Changing an antibody one residue at a time against an Hsp90 activator homologue

The starting design was an antibody Fv modelled against the strands and neighbouring loops of an Activator of Hsp90 ATPase homologue 1/2-like C-terminal domain-containing protein from Gammaproteobacteria. Every structure and binding outcome here came from computation, not experiment.

Target sequence: MHEVKLEIKFDAPVEALYQAWYKPELLLQWFAPGEMILTQAMSSFSVGGKYRMVMQDPDYQQYLITGEYLQIEENRYLVFTWQVDEQEPVSQVRLTFERLNDSTSSLTLVHSELPDQAMQEHYQAHWIASLEKLSLLTL

Starting design: VH: EVQLVQSGAEVKKPGASVKVSCKASGYIFAVYAMHWVRQAPGQGLEWIGGIIPRYGKPIYRRKFQGRVTMTADTSTSTVYMELSSLRSEDTAVYYCARDENFAAGYWGQGTLVTVSS VL: DVQVTQSPSSLSASVGDRVTITCRSSQSVRWSKDLNLLSWYLHKPGKAPQLLIYEASNRASGVPDRFSGSGSGTDFTLTISSLQPEDFATYYCMQQLKDPQTFGQGTKVEIK

Computed backbone of the complex, before any changes:
Amino acid sequence: MHEVKLEIKFDAPVEALYQAWYKPELLLQWFAPGEMILTQAMSSFSVGGKYRMVMQDPDYQQYLITGEYLQIEENRYLVFTWQVDEQEPVSQVRLTFERLNDSTSSLTLVHSELPDQAMQEHYQAHWIASLEKLSLLTL
Amino acid sequence: EVQLVQSGAEVKKPGASVKVSCKASGYIFAVYAMHWVRQAPGQGLEWIGGIIPRYGKPIYRRKFQGRVTMTADTSTSTVYMELSSLRSEDTAVYYCARDENFAAGYWGQGTLVTVSS
Amino acid sequence: DVQVTQSPSSLSASVGDRVTITCRSSQSVRWSKDLNLLSWYLHKPGKAPQLLIYEASNRASGVPDRFSGSGSGTDFTLTISSLQPEDFATYYCMQQLKDPQTFGQGTKVEIK
Repeated sequence: MHEVKLEIKFDAPVEALYQAWYKPELLLQWFAPGEMILTQAMSSFSVGGKYRMVMQDPDYQQYLITGEYLQIEENRYLVFTWQVDEQEPVSQVRLTFERLNDSTSSLTLVHSELPDQAMQEHYQAHWIASLEKLSLLTL
Repeated sequence: EVQLVQSGAEVKKPGASVKVSCKASGYIFAVYAMHWVRQAPGQGLEWIGGIIPRYGKPIYRRKFQGRVTMTADTSTSTVYMELSSLRSEDTAVYYCARDENFAAGYWGQGTLVTVSS
Repeated sequence: DVQVTQSPSSLSASVGDRVTITCRSSQSVRWSKDLNLLSWYLHKPGKAPQLLIYEASNRASGVPDRFSGSGSGTDFTLTISSLQPEDFATYYCMQQLKDPQTFGQGTKVEIK
């Protein structure tokens, strides 16, 4: 069993940081690593609800990400499943949000149930690059 | 609300070029693909190409390759389609349409381009 | 390129009739188990096309429930359960799995 764990501080209120993980209009601005972009985002934001996102690279290759929300606690926790193109094994992402003060917050991201080390290294780079974009948004 | 407003009708001679604009509002312009579709008289809908403004790199249907140029101006939220070396067969109504959920959900009003000698 | 062929090319019908239009693609337009990148449009002269169905079977917002889509892979159907006066139009399917994206040739539904 392999996992990615990241802890990152943000210059944003915890409420704004939390919303960036489920509002499609915010996801479309940051939720893809590096030069990739998110071209579609849809979510039914409730426990048992499903989400779908499409990432596209500069060579126009597309990646379909799907999943289901397992736990939602506003401004504190978000847990969802993660699967790419129905070909990768299903994995799980757990987010923990903490208020540091009125204008800053922290995020702990754990992407678990990854099948091997290659996939762990892939998603570590993925999340670092995506979260770098998130840190640059004005929330 | 999403709105797509196209430039007005054009009349051109064979061999000329035309540039049609599509100004977008009501959504995040940079990240949604914009399609260009035309309908010649008595014909069906024909996809010409598309562009995602953030990338600025369009994809064109092969029959238009070399004659069409699509660009996006994020400062004005406007997509352009320029078609060169016009022929009478290029007479058509030209539409811009925004992609959503793998479908063109929002359409401009159309721009009639007439090519006549 | 993916060829998309509609059948029939035209039909005549009366208000209240059930109408069925088929769309066949030369290659599968299925991206995943429940995701087929095939949409349906209604088009009337002088107006922009209107999205009816996306992802093969989902009605777009504001589209009446007499319109339904079905199918997967290469074979798709648009059904109008009880034709209304405003439904006399030309209908198009479109695939978006592979570039270039392609429309069917259209099906004209005319009043009998």

Residues are numbered sequentially along each chain, and those of the antibody are labelled heavy or light. Heavy CDR-H1 rested against a target helix, while CDR-H2 covered target Ile37 and Tyr60, with heavy Tyr55 hydrogen bonding to the nearby backbone. In CDR-H3, heavy Phe102 lay against target Gln40 and Val54. Light CDR-L1 reached target Leu64 and Glu86, and light Glu55 formed a salt bridge with target Arg52. Each mutant was made from, and compared with, the best version so far, called the working design.

With heavy Arg54Tyr installed, the antibody was predicted to be an equivalent binder. The CDR-H2 arginine had touched target Ile37 while sitting near the like charge of target Lys133. Tyrosine kept the contact and removed the charge, but with no clear benefit, so the starting design was retained.

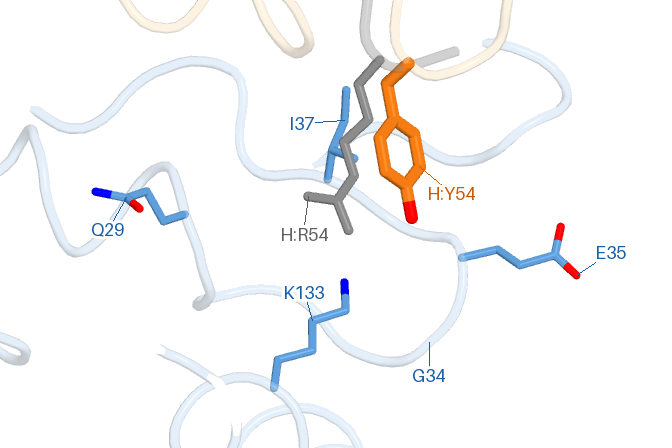
Heavy Arg54Tyr, with the old side chain in gray, the new one in orange, and target residues including Ile37 and Lys133 in blue. Throughout, dashed lines are the polar contacts of just the one model drawn; the text goes by what most predictions agree on, which may be fewer bonds.

The computed binding verdict on light Trp31Arg was an improvement. In CDR-L1, tryptophan had spread over target Val54, Gln62, Tyr63 and Leu64. Arginine kept only the leucine contact but added a salt bridge to target Asp85, suggesting that a matched charge was worth more here than broad aromatic packing. Elsewhere, heavy Lys57 gained a hydrogen bond to the backbone of target Pro58, and heavy Arg54 no longer sat near target Lys133. This mutant became the working design.

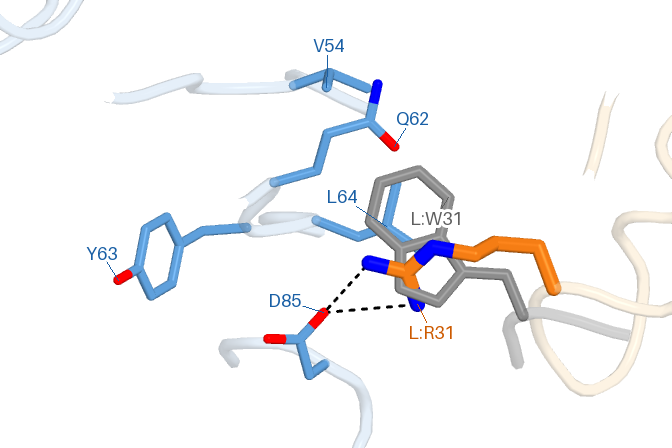
Light Trp31Arg with target Val54, Gln62, Tyr63, Leu64 and Asp85.

After heavy Phe102Asn, the target was expected to be held far more weakly. The CDR-H3 ring had rested on target Gln40 and Val54, and the mutant could not be placed reliably on the target. A small polar amide was probably a poor substitute for that flat, nonpolar surface. Phenylalanine stayed.

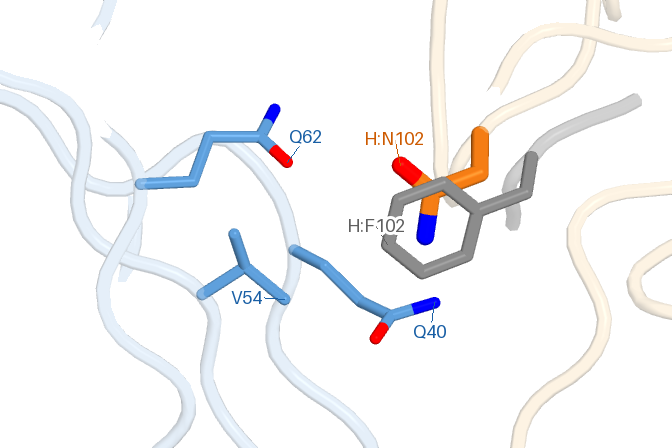
Heavy Phe102Asn with target Gln40, Val54 and Gln62.

With light Ser32Ala in place, the antibody was modelled as a comparable binder. Serine in this CDR-L1 position had leaned on target Glu86, whereas alanine only grazed that residue and target Leu64. The hydroxyl seemed to contribute little, and the change was not carried forward.

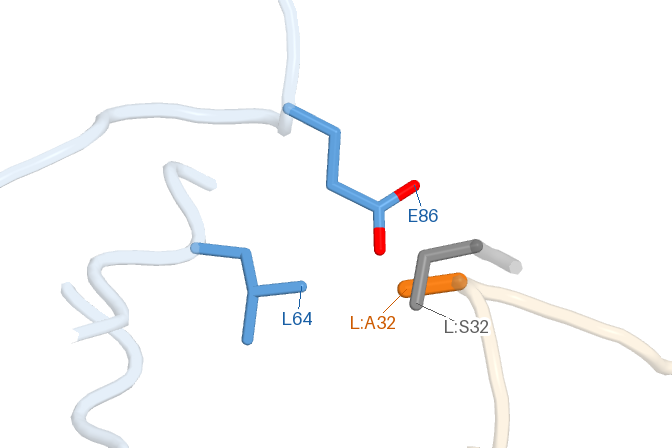
Light Ser32Ala beside target Leu64 and Glu86.

For heavy Met34Ile, predicted binding held steady. Neither side chain at this CDR-H1 position made lasting contact with the target. Light Glu55 gained a hydrogen bond to target Gln40, while heavy Arg54 again approached target Lys133, two indirect effects that may have offset each other. Methionine was retained.

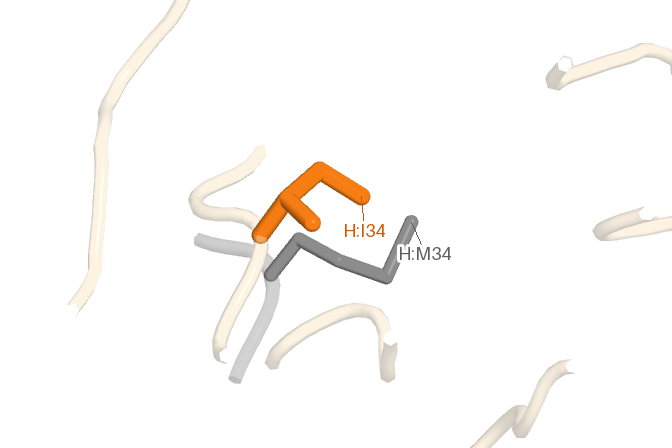
Heavy Met34Ile, with no target residue near enough to be drawn.

When heavy Arg54Tyr was tried again, now alongside light Arg31, the target was predicted to be held more tightly. Both old and new side chains touched target Ile37, and the one added contact was between heavy Ile28 and target Leu28. An aromatic ring is a reasonable partner for isoleucine, but that was equally true when this change had made no difference, so the contacts did not fully explain the gain. A change can evidently depend on its background. It joined the working design.

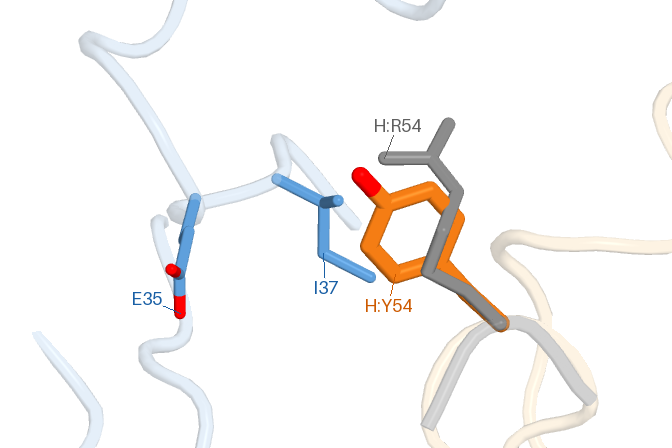
Heavy Arg54Tyr beside target Glu35 and Ile37.

Carrying heavy Ile52Phe, the antibody was computed to be a far inferior binder. The CDR-H2 isoleucine had touched target Tyr60, and phenylalanine also reached target Ile37, Thr39 and Gln56. However, heavy Ile28 and Tyr32 both lost target Leu28, and heavy Lys57 lost its hydrogen bond to target Pro58. The larger ring may have made its own contacts by displacing its neighbours, and the change was dropped.

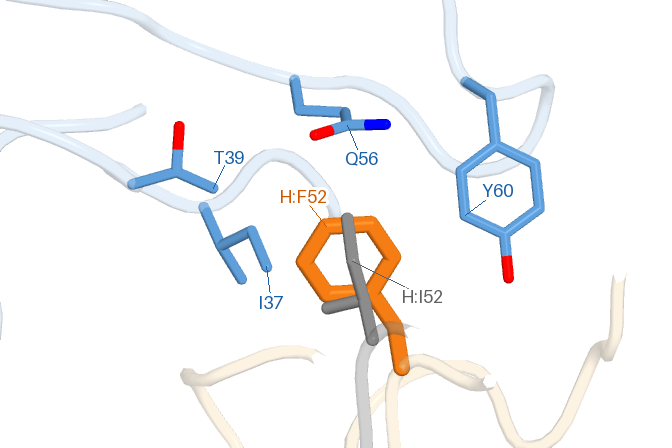
Heavy Ile52Phe among target Ile37, Thr39, Gln56 and Tyr60.

The modelled verdict on heavy Tyr32Ile was improved binding. Tyrosine in CDR-H1 had lain against target Leu28, while isoleucine merely brushed target Thr39. The gains appeared elsewhere: heavy Phe102 now met target Gln62, and light Arg31 hydrogen bonded to both the side chain and backbone of that glutamine. A smaller residue here may have let the other loops settle more closely. This mutant became the working design.

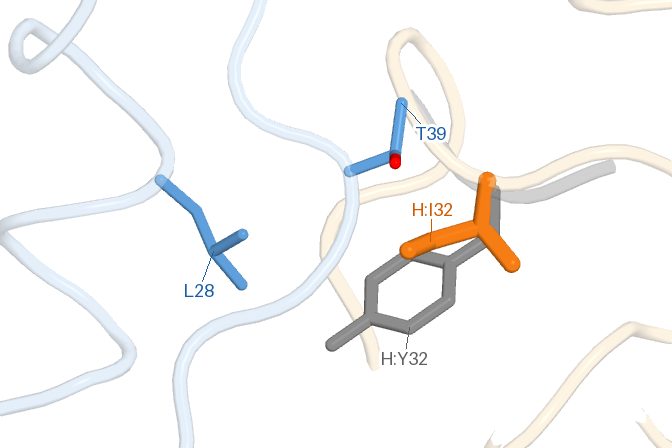
Heavy Tyr32Ile with target Leu28 and Thr39.

With heavy Pro58Lys, the predicted hold on the target was much weaker. This CDR-H2 proline had scarcely touched target Tyr60, yet the mutant had no dependable bound arrangement. Direct contact could hardly explain that. Because proline restricts the backbone, it may have positioned its neighbours, heavy Lys57 and Ile59, and it was kept.

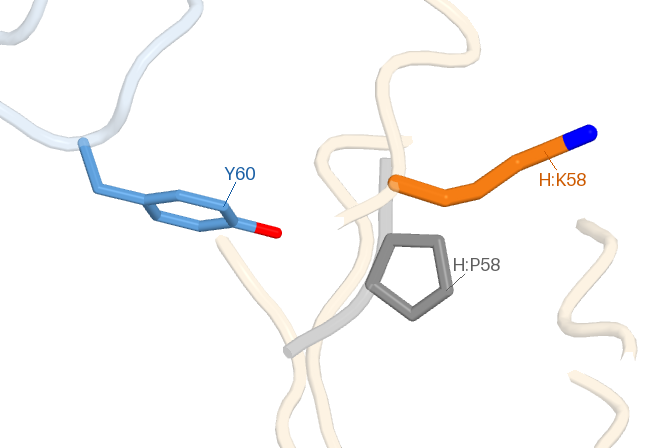
Heavy Pro58Lys near target Tyr60.

With light Leu35His installed, the antibody was predicted to be a much poorer binder. The CDR-L1 leucine had made a hydrophobic contact with target Leu64, and the mutant's position on the target was uncertain. Histidine is more polar and differently shaped, so it plausibly fitted that patch badly. Leucine remained.

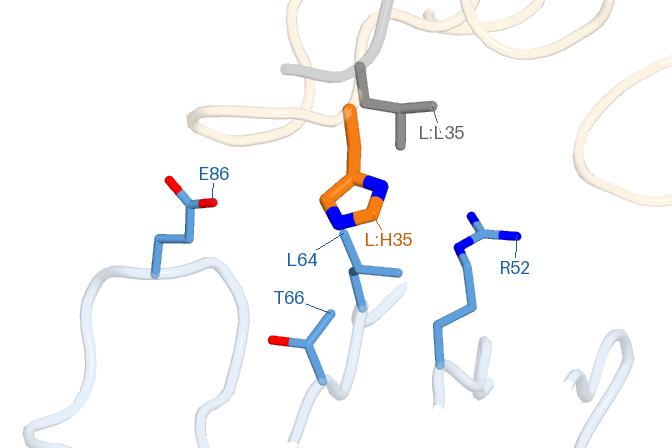
Light Leu35His with target Arg52, Leu64, Thr66 and Glu86.

For heavy Phe102Gly, computed binding worsened sharply. By now the ring contacted target Gln40, Arg52, Val54 and Gln62, whereas glycine only skimmed the first of these. Heavy Ile28 also lost target Glu25, and light Arg31 lost its bond to the backbone of target Gln62. Together with the asparagine mutant, this suggested a need for a large nonpolar side chain, and phenylalanine again stayed.

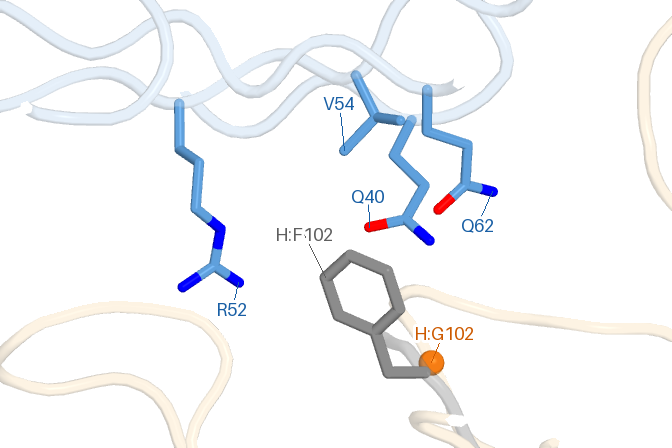
Heavy Phe102Gly with target Gln40, Arg52, Val54 and Gln62.

After heavy Asn101Phe, the target was expected to be held about as tightly as before. Asparagine in CDR-H3 had touched target Met42. Phenylalanine kept that contact, lay against target Gln40 and hydrogen bonded to it through its own backbone, but light Ser32 lost its contact with target Glu86. The exchange appeared roughly even, and the change was left out.

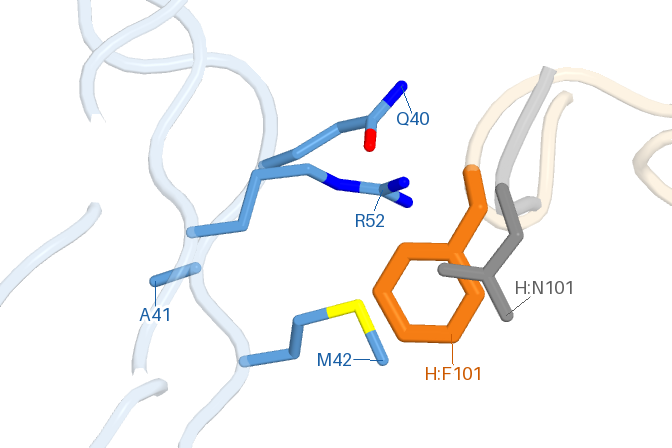
Heavy Asn101Phe with target Gln40, Ala41, Met42 and Arg52.

Bearing heavy Tyr55Met, the antibody was modelled as a far inferior binder. The CDR-H2 tyrosine had hydrogen bonded to the backbone of target Glu35, Ile37 and Gln56. Methionine still packed in the same area but, lacking a hydroxyl, made none of those bonds, which probably explained much of the loss. It also missed target Tyr60, and contacts around target Gln62 thinned. Tyrosine was retained.

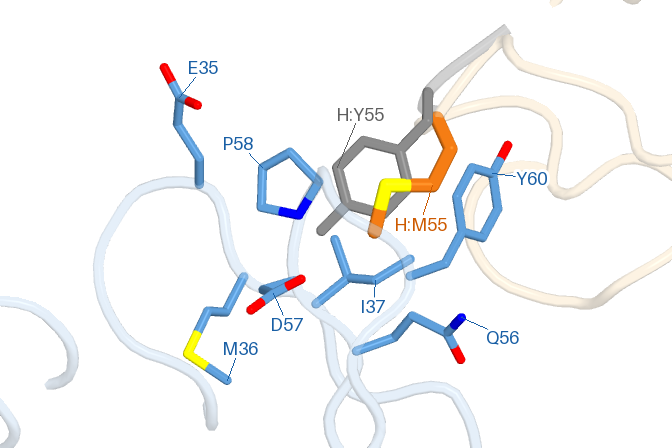
Heavy Tyr55Met with target residues including Glu35, Ile37, Gln56 and Tyr60.

The predicted verdict on heavy Val31Leu was much worse binding. The CDR-H1 valine had touched target Ile37, and leucine added target Leu28. Meanwhile heavy Ile28 lost target Glu25 and heavy Phe102 lost target Gln62. As at heavy position 52, extra bulk seemed to disturb the wider fit, so valine stayed.

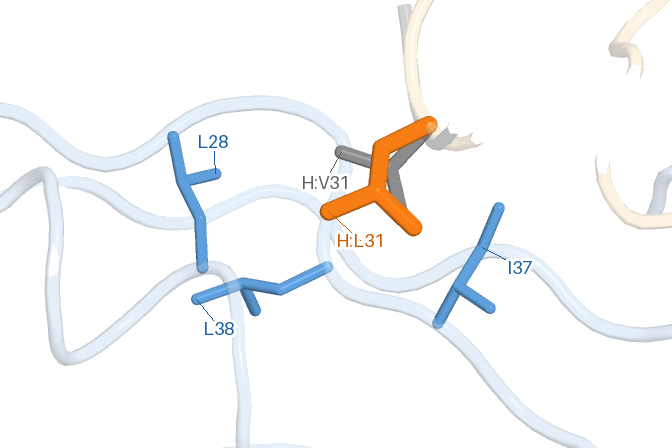
Heavy Val31Leu with target Leu28, Ile37 and Leu38.

With light Glu55Gln, the target was computed to be held far more weakly. The salt bridge from CDR-L2 to target Arg52 became a neutral hydrogen bond. Heavy Phe102 also lost target Arg52 and Gln62, and light Arg31 lost its bond to that glutamine's backbone. Glutamate and glutamine are nearly the same size, which pointed to the charge as the important feature. The change was rejected.

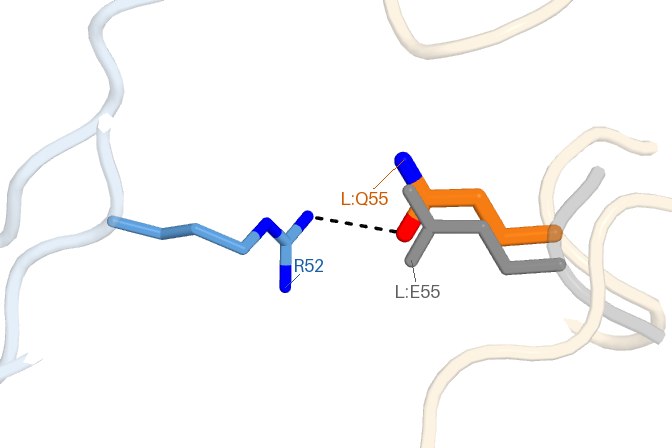
Light Glu55Gln beside target Arg52.

With light Arg31Asp in place, the antibody was predicted to be a far poorer binder. Arginine had bonded to target Gln62 and paired with target Asp85, while the mutant yielded no trustworthy complex. Aspartate is short and negative, so it probably lacked the reach of either arginine or tryptophan and may have been repelled by target Asp85. Arginine was kept.

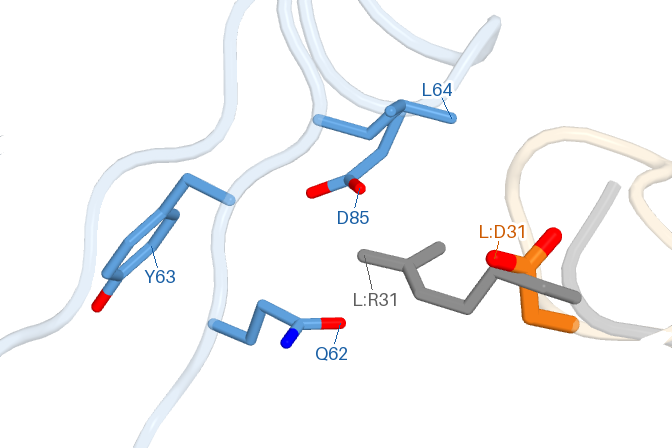
Light Arg31Asp laid onto the earlier design's pose, with target Gln62, Tyr63, Leu64 and Asp85.

For light Lys33Arg, modelled binding was about unchanged. Both residues hydrogen bonded to target Glu86 through the CDR-L1 backbone, which may explain why swapping one positive side chain for another mattered little. Some contacts with target Glu25 and Gln62 disappeared without evident cost, a reason for caution in blaming similar losses in other mutants. Lysine remained.

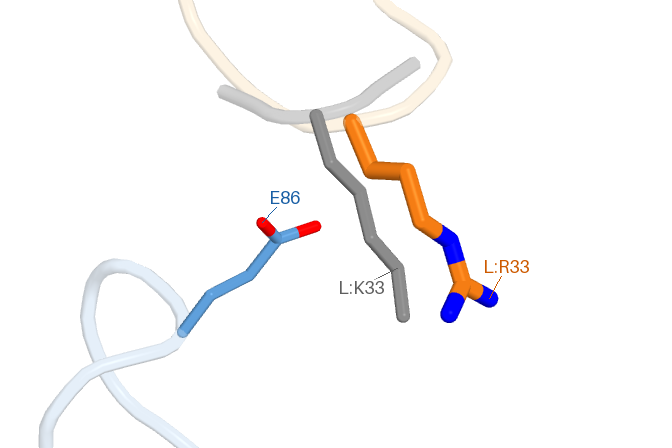
Light Lys33Arg beside target Glu86.

The best design overall was therefore light Trp31Arg + heavy Arg54Tyr + heavy Tyr32Ile. It was predicted to bind far better than the starting design, with a confidently modelled interface.

Final design: VH: EVQLVQSGAEVKKPGASVKVSCKASGYIFAVIAMHWVRQAPGQGLEWIGGIIPYYGKPIYRRKFQGRVTMTADTSTSTVYMELSSLRSEDTAVYYCARDENFAAGYWGQGTLVTVSS VL: DVQVTQSPSSLSASVGDRVTITCRSSQSVRRSKDLNLLSWYLHKPGKAPQLLIYEASNRASGVPDRFSGSGSGTDFTLTISSLQPEDFATYYCMQQLKDPQTFGQGTKVEIK

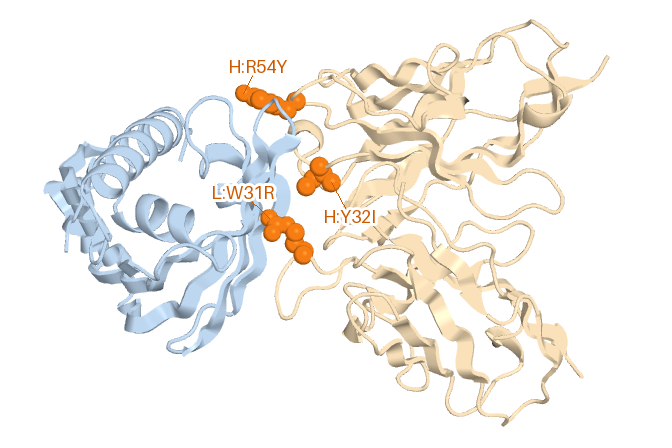
The whole final complex, with the target in pale blue, the antibody in pale orange, and side chains that differ from the start as orange spheres.

The predictions favored a binder built around two aromatic residues and two charge pairs. Heavy position 102 called for a large nonpolar ring over target Gln40 and Val54, and heavy position 55 for a tyrosine able to bond to the target backbone. Light position 55 was best served by a negative charge facing target Arg52, and light position 31 by a long positive side chain reaching target Asp85 and Gln62. Around these, the models preferred leucine at light 35 against target Leu64, proline at heavy 58, isoleucine over tyrosine at heavy 32, and, once light Arg31 was present, tyrosine at heavy 54 against target Ile37.

The predictions disfavored added bulk at heavy 31 and 52, small residues at heavy 102, loss of the hydrogen-bonding ring at heavy 55, a neutral residue at light 55 and a negative one at light 31. The changes tried at light 32 and 33 and at heavy 34 and 101 made little difference. Extra contacts at the changed residue were a poor guide on their own, and the favored changes were those after which the rest of the interface also fitted well.